# An antibody Fv against a cyclic nucleotide-binding domain

The surface this antibody covers is a patchwork of strands and loops with a short stretch of helix at one edge, mixing hydrophobic side chains, exposed backbone and scattered charges. It belongs to a cyclic nucleotide-binding domain-containing protein from Alphaproteobacteria.

Target sequence: MTLDDEIENLKRIPLFSAFEPAALQLLAFSLETRLLRANEVLFRCGEESDGGFVLILGSVGLLTNGEKNVSHVVRPWALIGEMALVAPSRRPVTARAVEPSTVLKITRSFFHQLLEQHPGTAAQVHEFFRKRLMNFARHAASGLAGA

Starting heavy-chain and light-chain variable domains: VH: EVQLQQSGPELVQPGASVKISCKTSGYFFLSLYIHWVKQSHGKSLEWIGGIAPRYGTTSYKQSFKDKATLTVDKSSSTAYMELNSLTSEDSAVYYCATPHLLYWGQGTLVTVSA VL: DILLTQSPAILSVSPGERVSFSCRASQSVDQDLHWFQQRINGSPRLLIEYTTLSVSGIPSRFSGSGSGTDFTLTINSVESEDIADYYCQQTYEEPSTFGSGTKLEIK

Folding the sequences together gives this model.
């Protein structure tokens, strides 16, 4: 309910845990709320992305295109579609509310502007995504190395 | 890790009302969409409705719209369900559960004595 | 409302046996079918969500399968702690509904 409570919960999210206080406060104050009914689609596989979301209430299922099965259920204080914060891409999955849910929308343009204004935070974000890329490369290299 | 603690058993007369509490801990209350479920003796589970504590917004199964009222107290992290105009058909165990029925309260037995 | 029919009402098996629970929907619910366990005097416990997704902390002997109208919960090797009632639930269409349950007994 309070801004301070939202800031504390945003810090639970790894990407935001290292944000400078001013950047985190601006993020928390500026995010747009979107309410989802049960079974409402947040985005569909193949759609153009303009940012990511933070799930703050309820739960969201992630579905792969070509399969009707939910492959993962996201529960509150988690990012959905976070790679779209840093690069344009098509949605790799469909996201659908399991129950009445609320997300905070983070547009890529806002995220970029936030990082331009907060260089220390931008460094932390770059390091966060660099580590994720390195982990992906290790999994791919490990598979090749076994050959 | 979410824990849901419900109020104790109720023995009530027909026509009375009862208010069942569901106190949450171990998670941020305003993130928990809370469901209420009825289980009559020897019968299956029946969804009653749910409430989003953050906004106080509710959804009810049509058959319960005039029977149940869902509320929350944000300061105590507690959800409530009030059942009015009780009849013997309302005798059941009532559960709260969240999110998407992953964590359940222990249940509250309501017995409407004739 | 979508009717979920569970059969049989009672399953009686020996420890270590494989057992399967059936849930049939009156119309397609795609994969929006979930399974619960309820031990005597206990609260329901979510075992499997969305037909096949095992919930964290649920023993690997529990698995789910099916699609559309015909769904199965399987216990690979029954243990004495598995004595309970088992319910299916659909969330495809409001109102969400539950099946009538199957009681598992150990011989």
């Amino acid at each position: 309910m309070t801004l301070d409570d939202e800031i504390e919960n945003l810090k639970r999210i790894p990407l935001f845990s290292a944000f400078e206080p001013a950047a985190l406060q601006l993020l928390a104050f500026s995010l747009e709320t979107r309410l989802l009914r049960a079974n409402e689609v947040l985005f569909r596989c193949g759609e153009e992305s303009d940012g990511g979301f933070v799930l703050i209430l309820g739960s969201v299922g992630l579905l792969t295109n070509g399969e009707k099965n939910v492959s993962h259920v996201v529960r509150p204080w988690a990012l959905i579609g976070e790679m779209a914060l840093v690069a344009p891409s098509r949605r790799p999955v469909t996201a659908r509310a399991v129950e009445p849910s609320t997300v905070l929308k983070i547009t890529r343009s806002f995220f970029h502007q936030l990082l331009e204004q907060h260089p220390g935070t931008a460094a932390q974000v770059h390091e966060f995504f660099r580590k994720r890329l390195m982990n992906f490369a290790r999994h791919a290299a490990s598979g090749l190395a076994g050959a | 890790e979410v824990q849901l603690q419900q109020s104790g058993p109720e023995l009530v007369q027909p026509g009375a009302s009862v208010k069942i509490s569901c106190k949450t801990s171990g998670y941020f209350f305003l993130s928990l969409y809370i469901h209420w479920v009825k289980q009559s003796h020897g019968k299956s589970l029946e969804w009653i409705g749910g409430i989003a504590p953050r906004y106080g917004t509710t959804s009810y199964k049509q058959s319960f719209k005039d029977k149940a009222t869902l509320t929350v107290d944000k300061s105590s992290s507690t959800a409530y369900m009030e059942l009015n105009s009780l009849t013997s058909e309302d005798s059941a165990v009532y559960y709260c559960a969240t999110p998407h029925l992953l964590y359940w309260g222990q249940g509250t037995l309501v017995t409407v004595s004739a | 409302d979508i009717l979920l029919t569970q059969s049989p009402a009672i399953l009686s098996v020996s420890p270590g046996e494989r057992v399967s629970f059936s849930c049939r929907a009156s119309q397609s619910v795609d994969q929006d079918l979930h399974w619960f366990q309820q031990r005597i005097n206990g609260s329901p416990r979510l075992l499997i969500e969305y037909t096949t997704l095992s919930v964290s902390g649920i023993p690997s002997r529990f698995s789910g399968s099916g699609s559309g109208t015909d769904f199965t919960l399987t216990i690979n090797s029954v243990e004495s702690e598995d004595i309970a009632d088992y319910y299916c639930q659909q969330t495809y269409e409001e109102p969400s509904t539950f099946g009538s349950g199957t009681k598992l007994e150990i011989k």

Numbering runs sequentially along each chain, not by an antibody scheme. All structures and effects on binding here come from computation, not experiment. Each variant is built on, and compared with, the working design, meaning the best one so far.

## The heavy-chain loops and their light-chain neighbors

Heavy-chain Y55P, in CDR-H2, is predicted to diminish binding sharply. The tyrosine rests against target L35 and T102, whereas the proline variant has no reliable docked structure. Proline removes the broad ring and restricts the backbone, and either could explain the loss. The working design stays as it is.

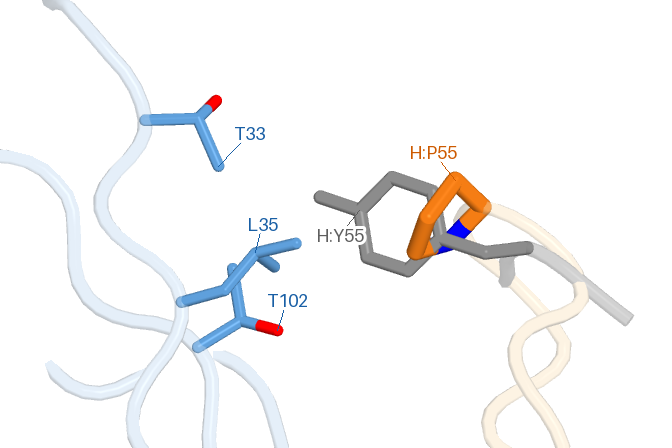
Heavy-chain Y55P near target T33, L35 and T102, with the old side chain gray, the new one orange and target residues blue. Here and below, any dashes link polar atoms that lie close in one sampled model; the text follows the consensus of the predictions, so the two can differ.

Heavy-chain P99E and H100I, both in CDR-H3, underperform badly in silico. P99 only grazes target G58, R75 and E99, while H100 lies against target V98 and hydrogen-bonds to target E99 through its backbone. The variant cannot be placed with confidence. Putting one glutamate near another may be costly, though the isoleucine could also be responsible.

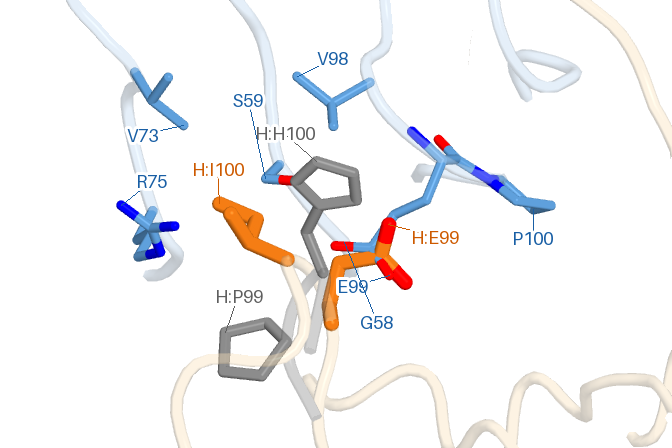
Heavy-chain P99E and H100I, overlaid on the earlier pose, near target R75, V98 and E99.

Pairing heavy-chain Y27F in CDR-H1 with light-chain T91E in CDR-L3 is predicted to diminish binding greatly. Y27 leans on target P76 and hydrogen-bonds to its backbone, and T91 uses its own backbone to bond with target N39. Phenylalanine lacks the hydroxyl and glutamate adds charge, but with the variant's position uncertain, their effects cannot be separated.

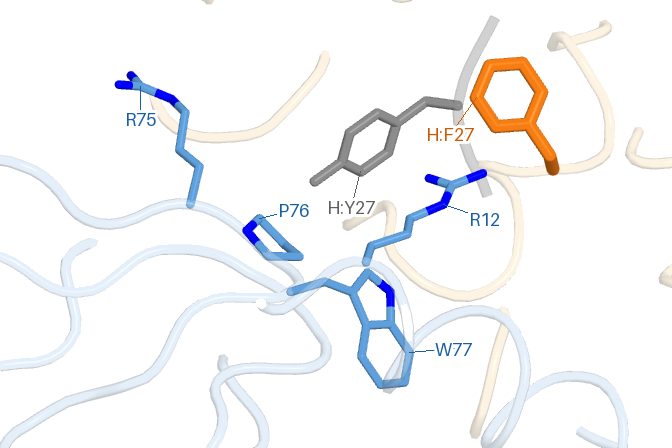
Heavy-chain Y27F, overlaid on the earlier pose, beside target R75, P76 and W77.

Heavy-chain S31H with light-chain D32N, one in each chain's first CDR, also underperforms by a wide margin in silico. S31 hydrogen-bonds to target W77 and the backbones of I56 and G58, and nestles against P76. D32 forms a salt bridge with target R96. No dependable pose emerges: histidine may crowd the serine's niche, and neutral asparagine cannot supply the charge pair.

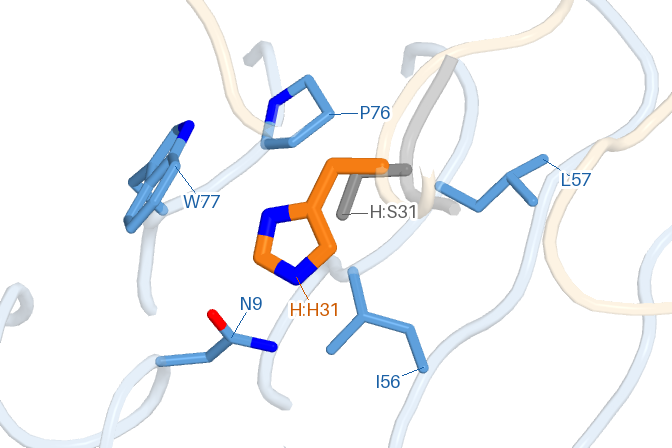
Heavy-chain S31H among target I56, L57, P76 and W77.

A steep drop in binding is predicted for heavy-chain Y33R in CDR-H1 plus light-chain Y50F in CDR-L2. F50 keeps the tyrosine's contacts with target V70, V73 and V98. R33, however, retains only target P100, giving up L57 and E99. Heavy-chain A52 also loses target L57, and light-chain T91 its bond to target N39. This pattern points toward the arginine as a poor substitute for a flat ring, without proving it. The starting sequence remains the working design.

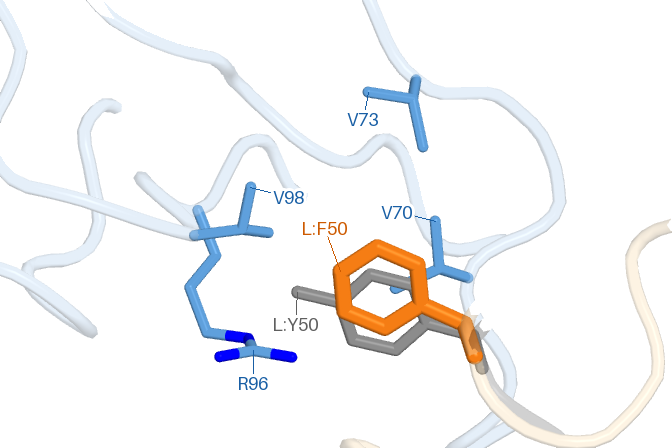
Light-chain Y50F against target V70, V73, R96 and V98.

## CDR-H2 and the light-chain rim

Heavy-chain R54N in CDR-H2, together with light-chain Q31F in CDR-L1, is predicted to boost binding. The arginine's salt bridge to target E6 and contact with I56 give way to an asparagine that touches target L57 and hydrogen-bonds to T102. Meanwhile, F31 settles against target K68 and N69, which glutamine scarcely reached, plausibly because a ring offers more surface to lysine's hydrocarbon stem. Either change could drive the gain, and both enter the working design.

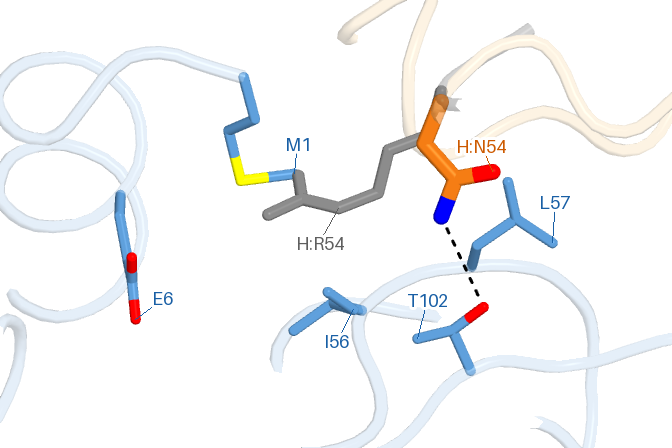
Heavy-chain R54N with target E6, I56, L57 and T102.

## CDR-H1 and the target's helical edge

Heavy-chain F28H and S31H, both in CDR-H1, fall far short of the new working design in silico. F28 covers target M1, D5 and N9 at the helical edge, and S31 still holds its hydrogen-bond network. The variant has no convincing placement. Histidine is more polar than phenylalanine and much bulkier than serine, so both sites could suffer.

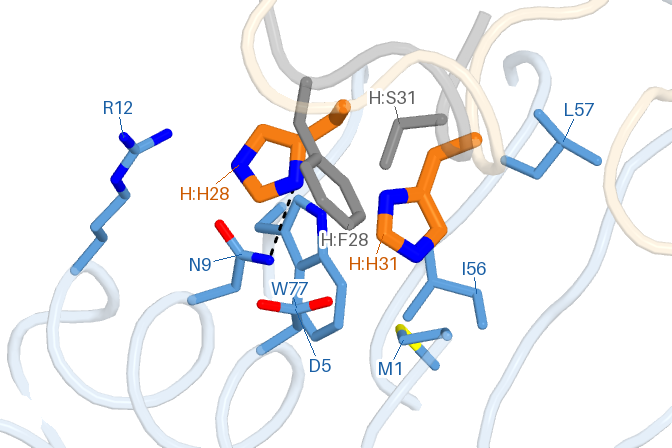
Heavy-chain F28H and S31H near target M1, D5, N9, I56 and W77.

Combining heavy-chain Y27N and Y33F in the same loop is predicted to diminish binding substantially. In this working design, Y27 simply rests on target P76, while Y33 spans target L57, E99 and P100. The docking becomes uncertain. Losing the ring at 27 may matter, as may losing the hydroxyl at 33, although no hydrogen bond from Y33 is seen.

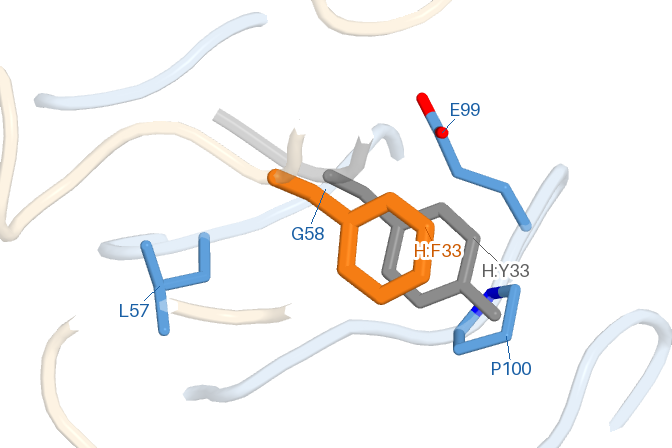
Heavy-chain Y33F beside target L57, G58, E99 and P100.

Heavy-chain L30I in CDR-H1 with light-chain D32H underperforms heavily in silico. L30 touches target M1, and D32 pairs with target R96; neither new residue can be located reliably. Isoleucine branches closer to the backbone, which may disturb the loop. Histidine, like the earlier asparagine, removes the negative charge facing R96, a possible common cause.

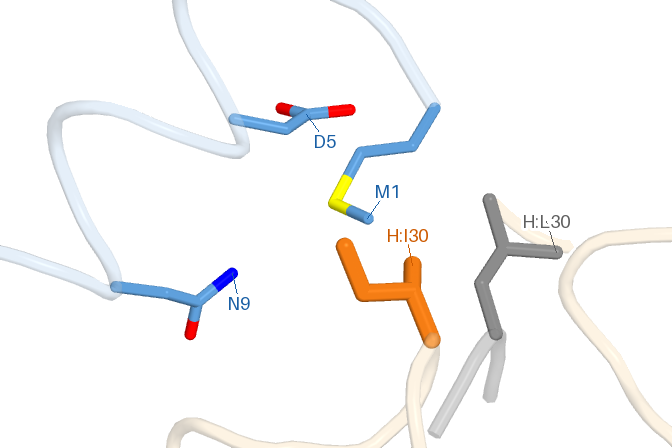
Heavy-chain L30I near target M1, D5 and N9.

Heavy-chain F28R plus S31V is predicted to diminish binding severely. The original residues cover the target's helical edge and bond with its I56, G58 and W77, and no trustworthy arrangement replaces these contacts. Arginine might seem suited to target D5, but it sacrifices the aromatic face. Valine adds bulk and has no hydroxyl to offer.

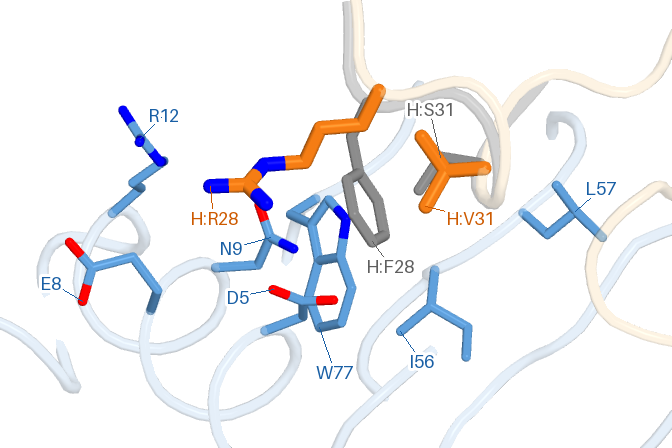
Heavy-chain F28R and S31V near target D5, N9, I56 and W77.

With heavy-chain Y27L and, in CDR-H2, P53L, the design again underperforms markedly in silico. Y27 sits on target P76 and P53 on target L57, whereas the variant's orientation is unresolved. Leucine preserves hydrophobic character, so shape may be the issue: it has neither tyrosine's flat face nor proline's backbone constraint. None of these CDR-H1 variants is carried forward.

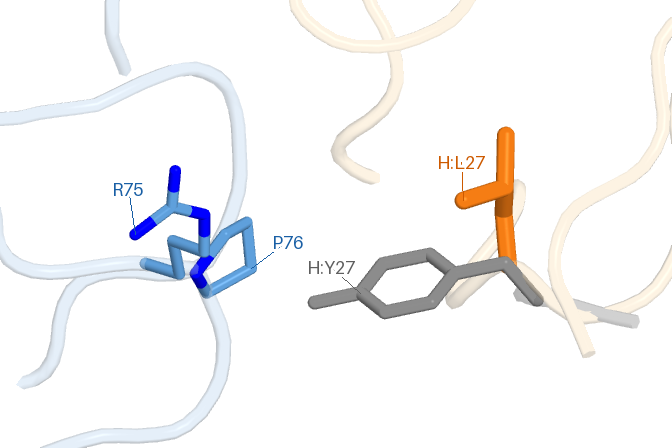
Heavy-chain Y27L, overlaid on the earlier pose, next to target R75 and P76.

## CDR-H3 and the surrounding loops

Heavy-chain N54L in CDR-H2 with H100N in CDR-H3 outperforms the working design in silico. L54 trades asparagine's contacts with target L57 and T102 for a hydrophobic one with M1. N100 keeps target V98 and restores the backbone hydrogen bond to target E99, which H100 made at the start but had since lost. Nearby, heavy-chain Y55 regains target T102, while heavy-chain Y33 loses target L57. The new packing and the recovered bond could both help, and the pair is kept.

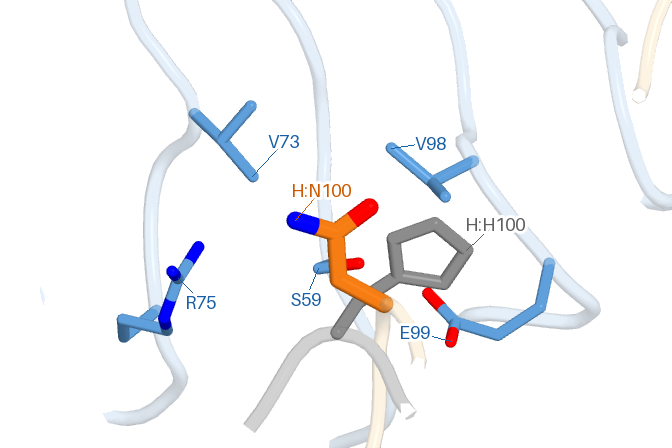
Heavy-chain H100N near target R75, V98 and E99.

Heavy-chain S31N, combined with the heavy-chain reversion N100H, is predicted to diminish binding a great deal. S31's network and N100's contacts with target V98 and E99 give way to an ill-defined complex. Since histidine at 100 docked well in earlier designs, suspicion falls mainly on position 31, where even a modestly larger polar side chain may not fit.

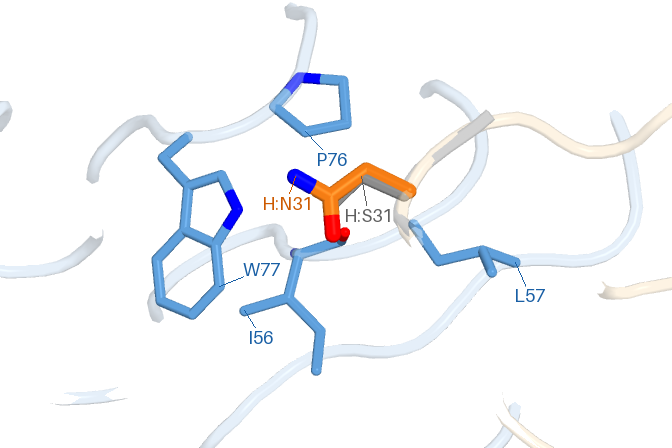
Heavy-chain S31N with target I56, L57, P76 and W77.

Light-chain Y50D and L53F, both in CDR-L2, underperform drastically in silico. Here Y50 lies across target V70 and V73 and bonds through its backbone to N69, while L53 touches target S71. No clear binding mode is found for the variant. Aspartate is probably a poor partner for two valines, and phenylalanine may be too large at 53.

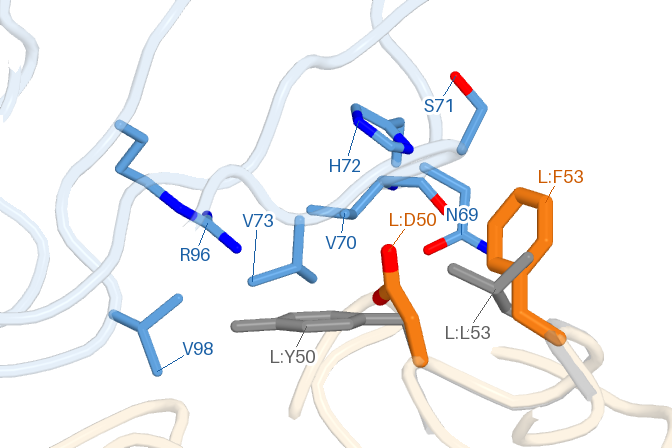
Light-chain Y50D and L53F, overlaid on the earlier pose, along target N69, V70, S71 and V73.

For heavy-chain S31D with light-chain L53T, the prediction is greatly diminished binding. The serine's network around target W77 and the leucine's contact with target S71 have no confidently modelled replacements. Aspartate brings charge and extra size to a close-fitting site, while threonine offers less hydrophobic reach. The working design is unchanged.

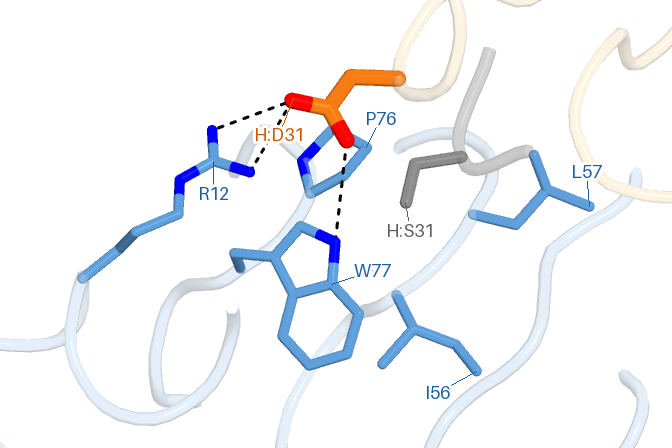
Heavy-chain S31D among target I56, L57, P76 and W77.

Heavy-chain P99L, alone in CDR-H3, is predicted to boost binding. Proline now rests against target G58, whereas leucine reaches target P76, which heavy-chain Y27 and S31 also touch. The longer nonpolar side chain probably fills out this cluster, a job for which the earlier glutamate would be ill suited. This gain belongs to a single mutation, and it is retained.

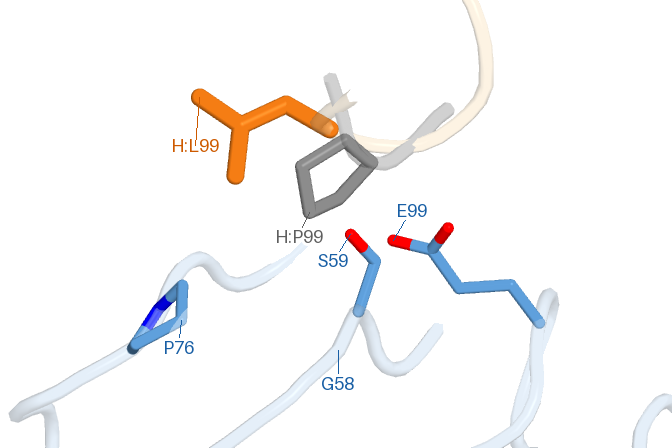
Heavy-chain P99L near target G58, S59, P76 and E99.

## The whole interface

The best design carries heavy-chain R54L, P99L and H100N plus light-chain Q31F. It far outperforms the starting antibody in silico, with a confidently predicted interface.

Final sequences: VH: EVQLQQSGPELVQPGASVKISCKTSGYFFLSLYIHWVKQSHGKSLEWIGGIAPLYGTTSYKQSFKDKATLTVDKSSSTAYMELNSLTSEDSAVYYCATLNLLYWGQGTLVTVSA VL: DILLTQSPAILSVSPGERVSFSCRASQSVDFDLHWFQQRINGSPRLLIEYTTLSVSGIPSRFSGSGSGTDFTLTINSVESEDIADYYCQQTYEEPSTFGSGTKLEIK

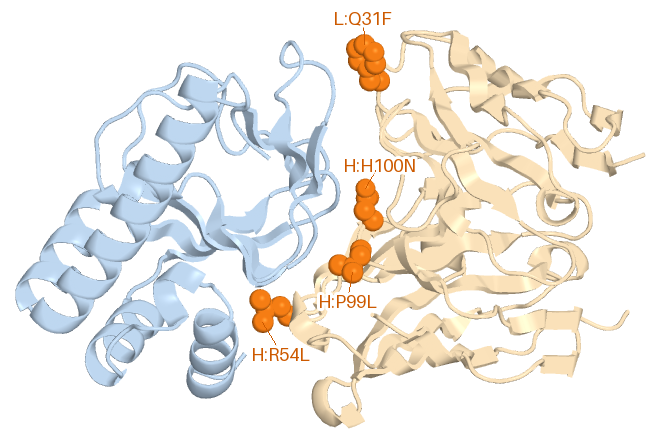
The final complex, with the target pale blue, the binder pale orange and side chains that differ from the start as orange spheres.

The predictions favor a small hydrogen-bonding residue at heavy-chain 31, set among target I56, G58, P76 and W77. Every larger replacement fares poorly, though always alongside another mutation. Around that serine, they favor rings and nonpolar packing: heavy-chain Y27 and L99 on target P76, F28 on the helical edge, L30 and L54 on target M1, Y33 on target P100, and Y55 on target L35 and T102.

On the light-chain side, the favored design lays F31 on target K68 and N69, Y50 on target V70 and V98, and L53 on target S71. Polar anchors complete the interface: light-chain D32 to target R96, the light-chain 91 and 92 backbones to target N39, and heavy-chain H35 and the N100 backbone to target E99. The salt bridge to target E6 appears dispensable.

The predictions argue most directly against proline at heavy-chain 55. Paired mutations also suggest avoiding extra bulk at heavy-chain 31, removal of the negative charge at light-chain 32, and charged residues in place of the aromatic rings.